# Substitutions in an antibody against a NifU domain

The target is a bacterial NIF system FeS cluster assembly NifU C-terminal domain-containing protein.

Target sequence: MELNQKVKKIIDGVRPAVQADGGDVELVDVNAQTGVVTVRLHGACVGCALADITVHAGLEQRLRKSIPEITAVKVTA

Starting antibody Fv, with each chain numbered sequentially: VH: EVQLQQSGGELAKPGASVKMSCKSSGYTFTYHPLHWAKQAAGAGLEWIGYIFPVFDFTAYNAAFKGKATLAADKSSSTAYMAAAALTSEDSAVYYCAREKQGALDYWGQGTTLTVSS VL: DVLMTQAPLTLPVSLGDQASISCRSSQALLNEYGIDLLEWYLQKPGQSPALLIYKASNRYSGVPDRFSGSGSGTDFTLKISRVEAEDLGVYYCFQSRHIPYTFGGGTKLEIK

Structure prediction before any mutation:
Amino acid sequence: MELNQKVKKIIDGVRPAVQADGGDVELVDVNAQTGVVTVRLHGACVGCALADITVHAGLEQRLRKSIPEITAVKVTA
Amino acid sequence: EVQLQQSGGELAKPGASVKMSCKSSGYTFTYHPLHWAKQAAGAGLEWIGYIFPVFDFTAYNAAFKGKATLAADKSSSTAYMAAAALTSEDSAVYYCAREKQGALDYWGQGTTLTVSS
Amino acid sequence: DVLMTQAPLTLPVSLGDQASISCRSSQALLNEYGIDLLEWYLQKPGQSPALLIYKASNRYSGVPDRFSGSGSGTDFTLKISRVEAEDLGVYYCFQSRHIPYTFGGGTKLEIK
């Protein structure tokens, strides 16, 4: 399975929790050379506890635990 | 209906540890952060931290790092807070609260911890 | 840490009075999406806290319309247009913009 598909599978696994709170997370890019994953956050609850700090840090922790090649998650506008 | 049922009151000796629970029902446990707060007798509320079960993610107030440990058992929809090296300063009512859209919309009934002198 | 300062500390009222409680934060609570991450909770005697207002001005489900929240940035107000006996207790503001999240010191609403 390619790196992008591994990352997408993990993101899709957490999306129901984000969607239940009225938001969403979109996979924008996976840089195979740096291991950096770029995501975009959507929805009315982006400014809540599901905001940048929680989704960013929680998703980064989960991706790095599951996929050794991943180094960081960045949130884009 | 959403309910948070907390474990019963605790009497502990100085230096001991305790582990209290918060059992959730009426919603999908893993989809919501669960917060913990402390209220000492005659005092206001102090935020301890939260656990977000879908991410296995915790965040702590630095004042409680080393004192409190948050955990969750997804199979039983139960969150736990453990407190170590207890002193009389740890005597308080401890609440769990569910977060939805940034707000703490459901609270447990509280667990009273009394640490003997 | 964001300091949350409530005033007054004790607010004696007669039933039917208007009540006003202020909350000031040491840092702005408005996020990059234009949302003020400020809530109000009421703790009635012998009970757990209960949510009244979220995002500074939104009434939580089942909260009477005599409660209203206003303000933005660092200055917030909770108003009760006509105080009823069931409104007595301690009111807390709470910010969830900056870790650690912090409560105000509380305002006790009591009968004169």

All structures here are models, and every verdict on binding is computed from them rather than measured.

## Heavy-chain F52→H + F55→M

What happens if heavy-chain positions 52 and 55, both in CDR-H2, become histidine and methionine?

Result: The candidate scores below the starting design, which is the first reference. Heavy-chain F52 lay against target T54, and F55 against target V14, V55, G58 and L59. The candidate cannot be placed reliably, perhaps because this largely nonpolar surface suits the phenyl rings better.

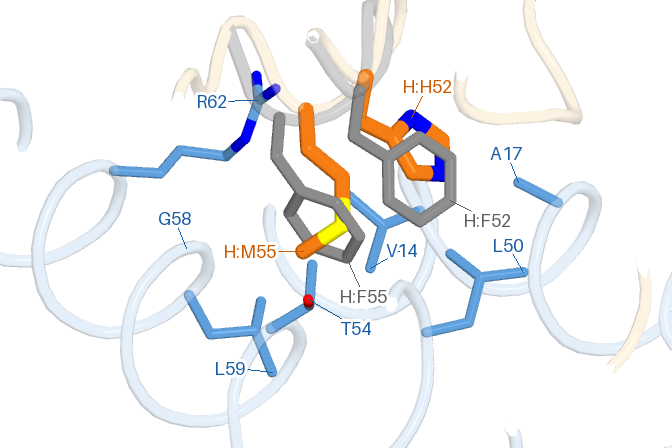
Heavy-chain F52→H + F55→M near target V14, T54 and L59, with old side chains gray, new ones orange and target residues blue. Only one of the repeated predictions is pictured each time, with dashes for its possible hydrogen bonds; the discussion ignores those that don't recur across predictions.

## Heavy-chain F57→N + light-chain L37→P

How do asparagine in CDR-H2 and proline in CDR-L1 fare?

Result: The predicted effect is negative. Heavy-chain F57 covered target A57 and G58, while light-chain L37 had no consistent contact. No dependable pose emerges; lost ring packing or a proline-distorted loop could be responsible.

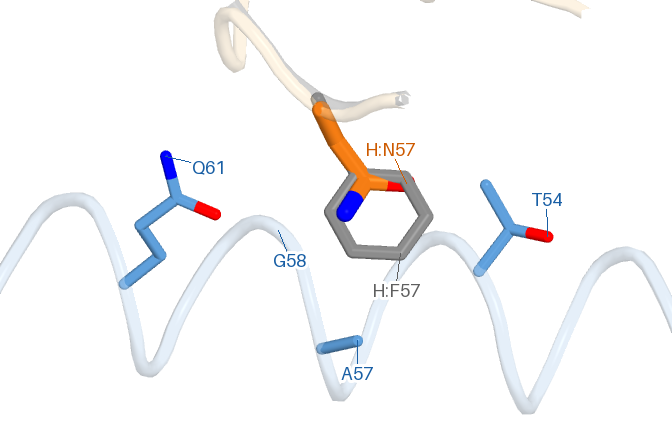
Heavy-chain F57→N near target A57 and G58.

## Heavy-chain P33→I + light-chain L37→F

What do larger hydrophobic side chains do in CDR-H1 and CDR-L1?

Result: The pair is predicted to strengthen binding greatly and becomes the reference. Neither old residue touched the target consistently. Now heavy-chain I33 meets target A49 and L50, and light-chain F37 rests on target G47 and C48. The pose shifts: heavy-chain Y50 gives up its hydrogen bond to target T54, and both it and F52 settle against target I53. Added nonpolar burial probably helps, though the two substitutions cannot be credited separately.

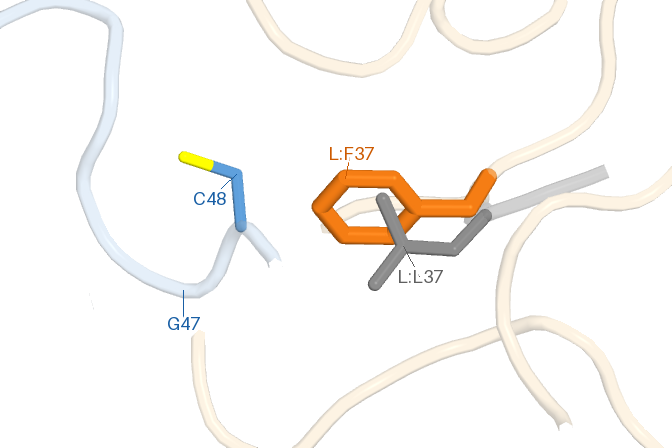
Light-chain L37→F beside target G47 and C48.

## Heavy-chain Y31→D + F52→Y

What follows from an acid in CDR-H1 and an added hydroxyl in CDR-H2?

Result: The candidate scores far below the reference. Heavy-chain D31 keeps target A17 and A20 but loses P16, which tyrosine reached. Heavy-chain Y52 trades target L50 and I53 for T54, and F55 loses target T54 and R62. Reduced hydrophobic packing is a likely cost.

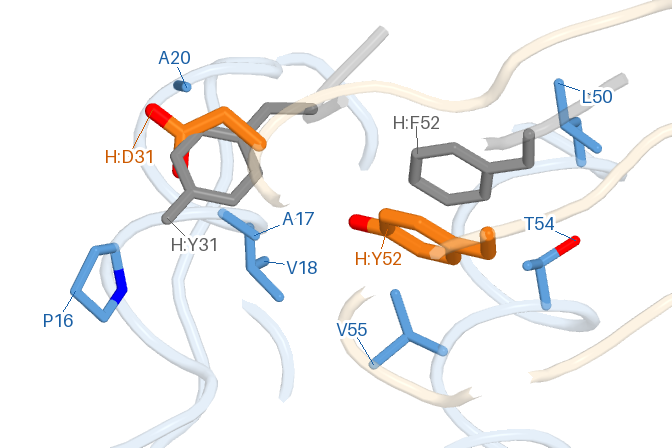
Heavy-chain Y31→D + F52→Y near target P16, A17, L50 and T54.

## Heavy-chain F57→Y + K100→R

Does a conservative exchange in each of CDR-H2 and CDR-H3 matter?

Result: The predicted effect is positive, and both substitutions are carried forward. Heavy-chain Y57 keeps the ring's contact with target I53 and adds A57. Heavy-chain R100, like the lysine, only grazes target A20 and D21, now also G22. Broader ring packing may help, as may arginine's spread-out charge near the aspartate.

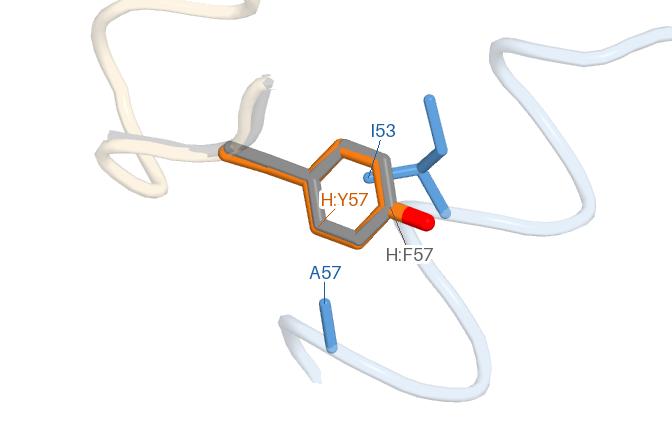
Heavy-chain F57→Y beside target I53 and A57.

## Heavy-chain Y31→F + light-chain K55→M

What if CDR-H1 gives up a hydroxyl and CDR-L2 a charge?

Result: The candidate is far inferior by the score. Heavy-chain F31 preserves the packing on target P16, A17 and A20. Light-chain M55, however, cannot make lysine's hydrogen bond to the target A44 backbone. Heavy-chain Q101 also leaves A44, and light-chain N31 loses its bond to the target G47 backbone. This points toward the lysine without isolating it.

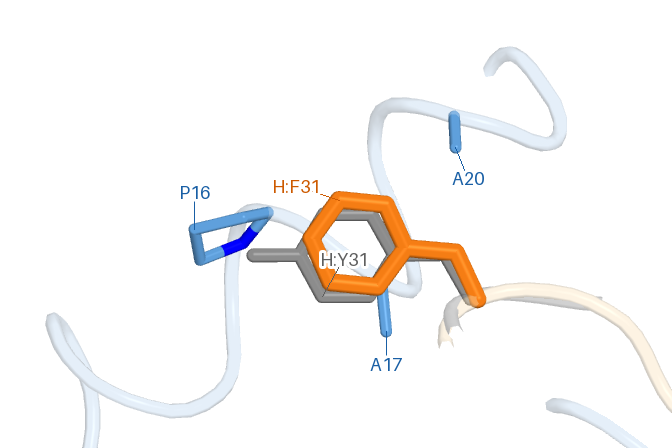
Heavy-chain Y31→F beside target P16, A17 and A20.

## Heavy-chain F52→R + F55→L

How does CDR-H2 respond to arginine and leucine?

Result: The pair is predicted to weaken binding sharply. Heavy-chain R52 hydrogen-bonds to target T54 instead of covering L50 and I53. Heavy-chain L55 keeps target V14 and G58 but exchanges T54 and R62 for L59. In the shifted pose, heavy-chain Y50 and Y57 also leave target I53, a loss the new bond apparently cannot repay.

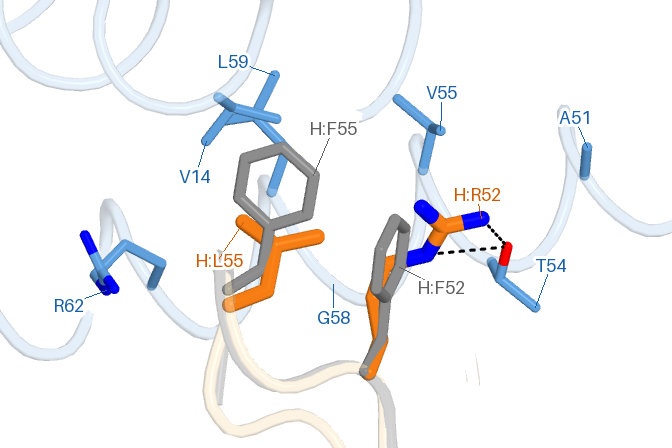
Heavy-chain F52→R + F55→L near target V14, T54 and L59, with the old binder laid onto the new pose.

## Heavy-chain Q101→H + light-chain N31→L

What comes of replacing amides in CDR-H3 and CDR-L1?

Result: The candidate scores below the reference. Heavy-chain H101 reproduces glutamine's hydrogen bonds to target D21 and its packing on D21 and A44. Light-chain L31 touches target G47 but cannot bond to its backbone as asparagine did, and light-chain Y33 loses G47. A looser hold on this target loop may explain the decline.

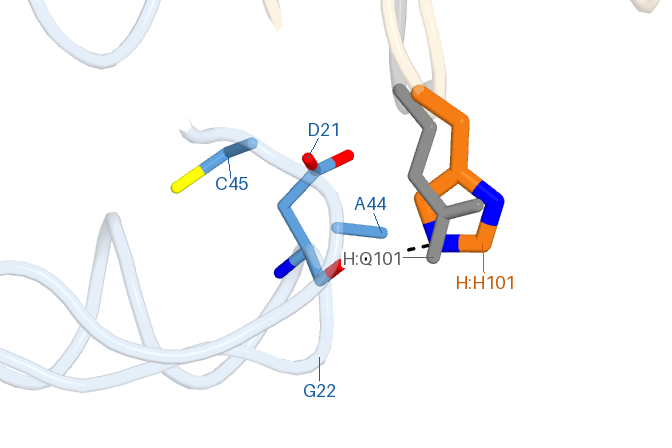
Heavy-chain Q101→H near target D21 and A44.

## Heavy-chain F55→D + light-chain F37→M

How do aspartate in CDR-H2 and methionine in CDR-L1 compare with phenylalanines?

Result: The predicted effect is strongly negative. Heavy-chain F55 spanned target V14, T54, G58 and R62, and light-chain F37 covered target G47 and C48. The new pose is too uncertain to interpret, but burying a carboxylate near target V14 would probably be costly, even with R62 close by.

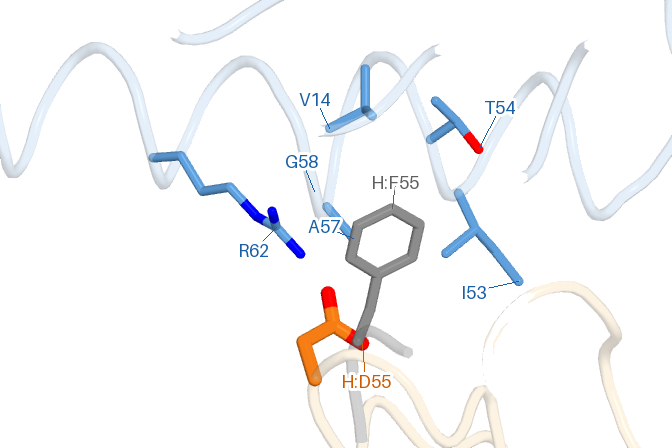
Heavy-chain F55→D near target V14, G58 and R62.

## Heavy-chain E99→A + light-chain Y33→K

What if CDR-H3 loses an acid and CDR-L1 gains a base?

Result: The candidate falls far below the reference in score. Heavy-chain E99 brushed target D21, A49 and L50; alanine makes no lasting contact. Light-chain K33 keeps target V46 but loses G47. The pose shifts, with heavy-chain I33 leaving target A49 and Y50 moving from target I53 to L50 and T54. Any relief of repulsion from target D21 seems outweighed.

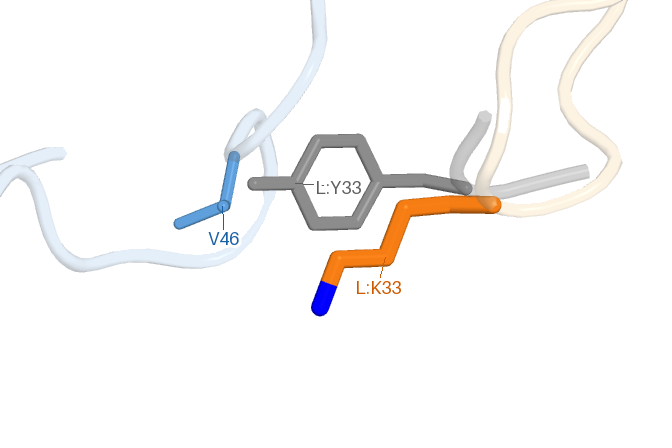
Light-chain Y33→K beside target V46, with the old binder laid onto the new pose.

## Heavy-chain Y57→R + light-chain Y101→A

What do arginine in CDR-H2 and alanine in CDR-L3 bring?

Result: Predicted binding weakens greatly. Heavy-chain Y57 lay on target I53 and A57, while light-chain Y101 only skimmed target A49. No trustworthy pose remains. Arginine may suit that nonpolar patch poorly, or the light-chain ring may have supported neighboring loops.

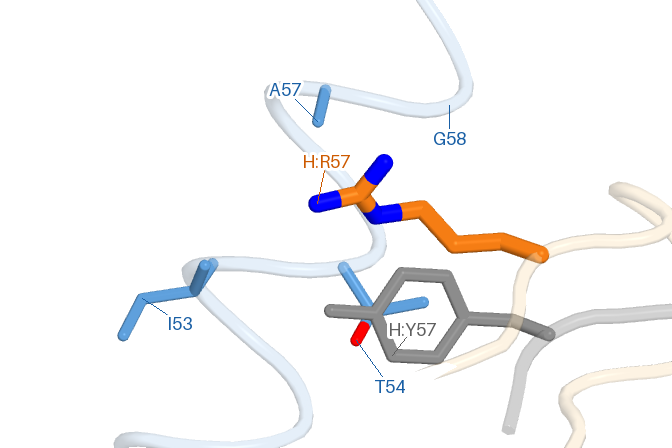
Heavy-chain Y57→R near target I53 and A57.

## Heavy-chain F55→K + light-chain Y33→V

How do lysine in CDR-H2 and valine in CDR-L1 behave?

Result: By the score, the candidate is much inferior. The antibody docks differently. Heavy-chain K55 leaves the site around target V14 to bond with target H56 and touch A57, while light-chain position 33 moves from target V46 and G47 to K6 and I10. The rings probably helped fix the earlier orientation.

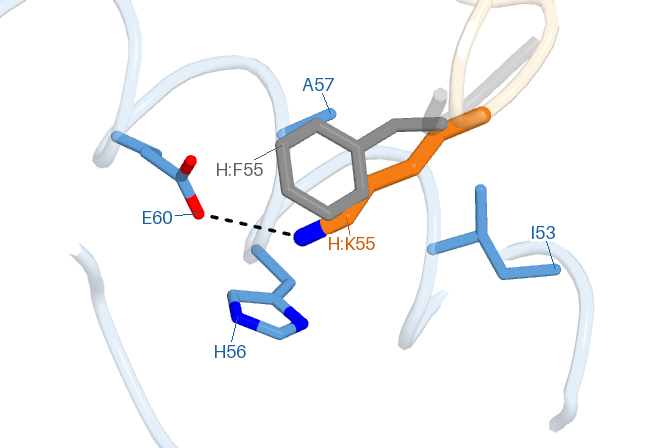
Heavy-chain F55→K near target H56 and A57, with the old binder laid onto the new pose.

## Heavy-chain Y50→R + light-chain K55→D

What happens with a new charge in CDR-H2 and a reversed one in CDR-L2?

Result: The predicted effect is large and negative. Heavy-chain Y50 pressed against target I53, and light-chain K55 bonded to the target A44 backbone. The pose is unresolved, but arginine is a poor chemical match for isoleucine, and aspartate cannot normally donate lysine's hydrogen bond.

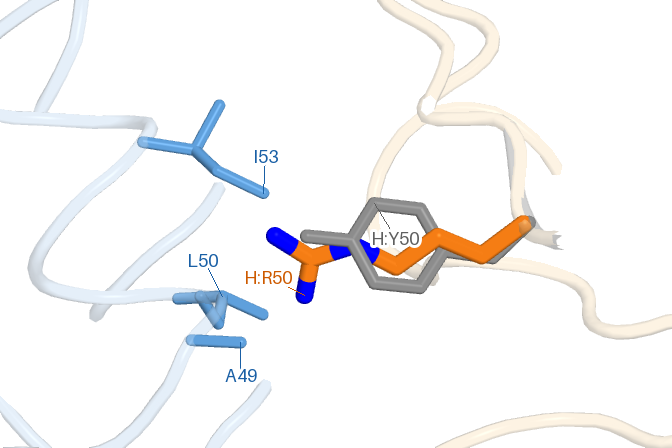
Heavy-chain Y50→R near target L50 and I53, with the candidate laid onto the reference pose.

## Heavy-chain F29→L + V54→I

What do hydrophobic exchanges in CDR-H1 and CDR-H2 change?

Result: The candidate scores above the reference and replaces it. Heavy-chain position 29 has no steady contact before or after. Heavy-chain V54 only grazed target A17 and R62, whereas I54 nestles against A17 and bonds to R62 through its own backbone. Heavy-chain F52 also gains target A17, although heavy-chain Y31 loses target A20 and light-chain N31 its bond to target G47. Isoleucine's extra carbon plausibly improves the fit, but L29 could act indirectly.

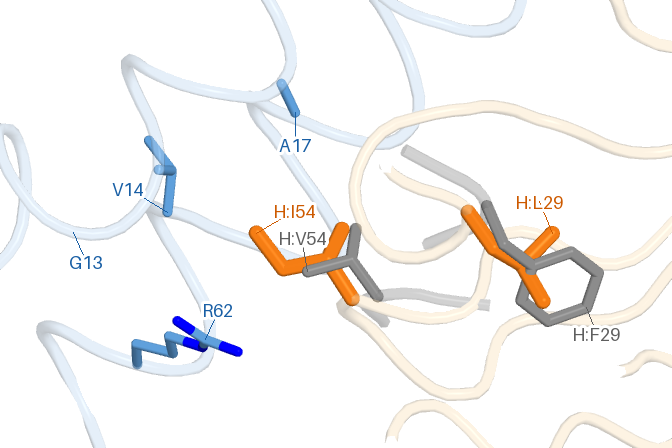
Heavy-chain F29→L + V54→I, with target V14, A17 and R62.

## Heavy-chain F55→L + light-chain I35→V

How do smaller hydrophobic residues fare in CDR-H2 and CDR-L1?

Result: They are predicted to weaken binding. Heavy-chain L55 keeps target V14, G58 and R62 and gains L59 and a backbone bond to R62, but loses I53 and T54. Light-chain position 35 grazes target G47 instead of V46. The pose shifts, taking heavy-chain Y50 and F52 off target I53, which suggests the F55 ring helps hold them there.

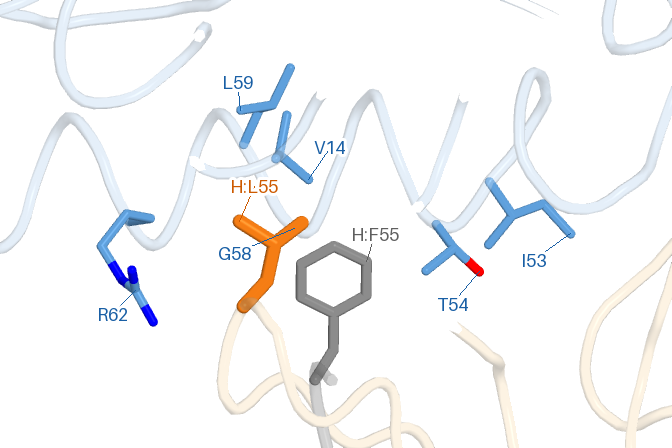
Heavy-chain F55→L near target V14, I53 and L59.

## Heavy-chain F52→Y + light-chain I35→H

What about tyrosine in CDR-H2 together with histidine in CDR-L1?

Result: The candidate is inferior by the score. Heavy-chain Y52 retains target L50 and I53 but loses A17, and light-chain H35 brushes target V46 as isoleucine did. Heavy-chain Q101 gains packing on target D21, and light-chain N31 recovers its bond to target G47, so the contacts do not clearly explain the decline.

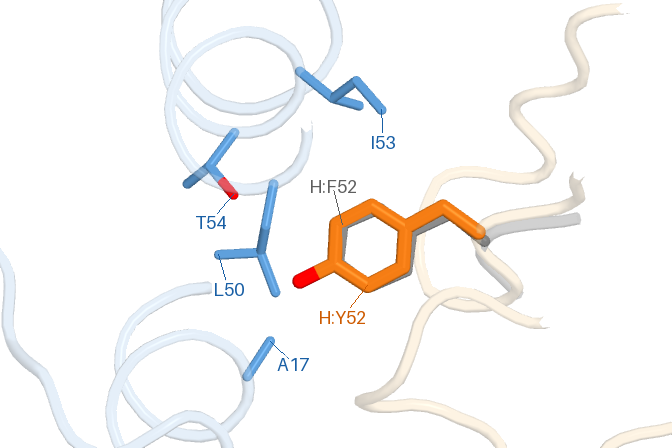
Heavy-chain F52→Y near target A17, L50 and I53.

## Heavy-chain F52→W + light-chain N31→F

What do bulkier aromatics do in CDR-H2 and CDR-L1?

Result: The candidate scores far below the reference. Heavy-chain W52 keeps target A17 but trades L50 and I53 for T54 and V55. Light-chain F31 covers target G47, C48 and A49, where asparagine only skimmed V46 and G47. The pose shifts, pulling heavy-chain I33 off target A49 and Y50 off target I53, so the added bulk seems to displace useful packing.

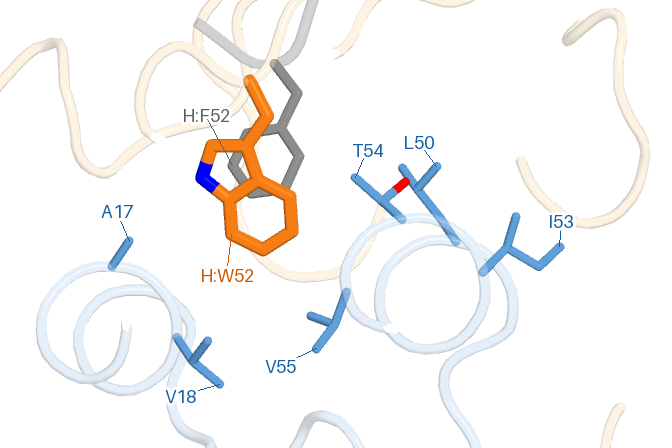
Heavy-chain F52→W near target A17, I53, T54 and V55.

## What the predictions favor

The best design carries heavy-chain F29→L + P33→I + V54→I + F57→Y + K100→R and light-chain L37→F. It scores far above the start, with a confidently modeled interface.

Final sequence: VH: EVQLQQSGGELAKPGASVKMSCKSSGYTLTYHILHWAKQAAGAGLEWIGYIFPIFDYTAYNAAFKGKATLAADKSSSTAYMAAAALTSEDSAVYYCARERQGALDYWGQGTTLTVSS VL: DVLMTQAPLTLPVSLGDQASISCRSSQALLNEYGIDFLEWYLQKPGQSPALLIYKASNRYSGVPDRFSGSGSGTDFTLKISRVEAEDLGVYYCFQSRHIPYTFGGGTKLEIK

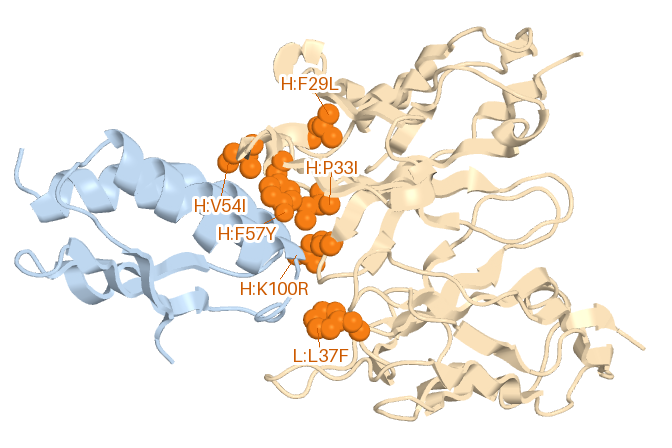
The final complex, with the target pale blue, the binder pale orange and side chains that differ from the start as orange spheres.

Substitutions came in pairs, so preferences at single positions are inferences. On the target's helices, the predictions favor close-fitting nonpolar contact. Aromatic heavy-chain Y50, F52, F55 and Y57 gather around target I53, with F55 reaching V14 and G58. Heavy-chain I33 covers target A49 and L50, I54 fits against target A17, and the Y31 ring lies on target P16 and A17.

On the target's V46–C48 loop, they favor rings at light-chain positions 33 and 37. Exposed backbone nearby suits hydrogen-bond donors: light-chain K55 for target A44, heavy-chain R100 for target A20 and heavy-chain Q101 for target D21.

The predictions argue against charges in the aromatic cluster, against removing light-chain K55, and against replacing heavy-chain F52 or F55, even with similar residues. They also disfavor poses that trade packing on target I53 for a hydrogen bond to T54.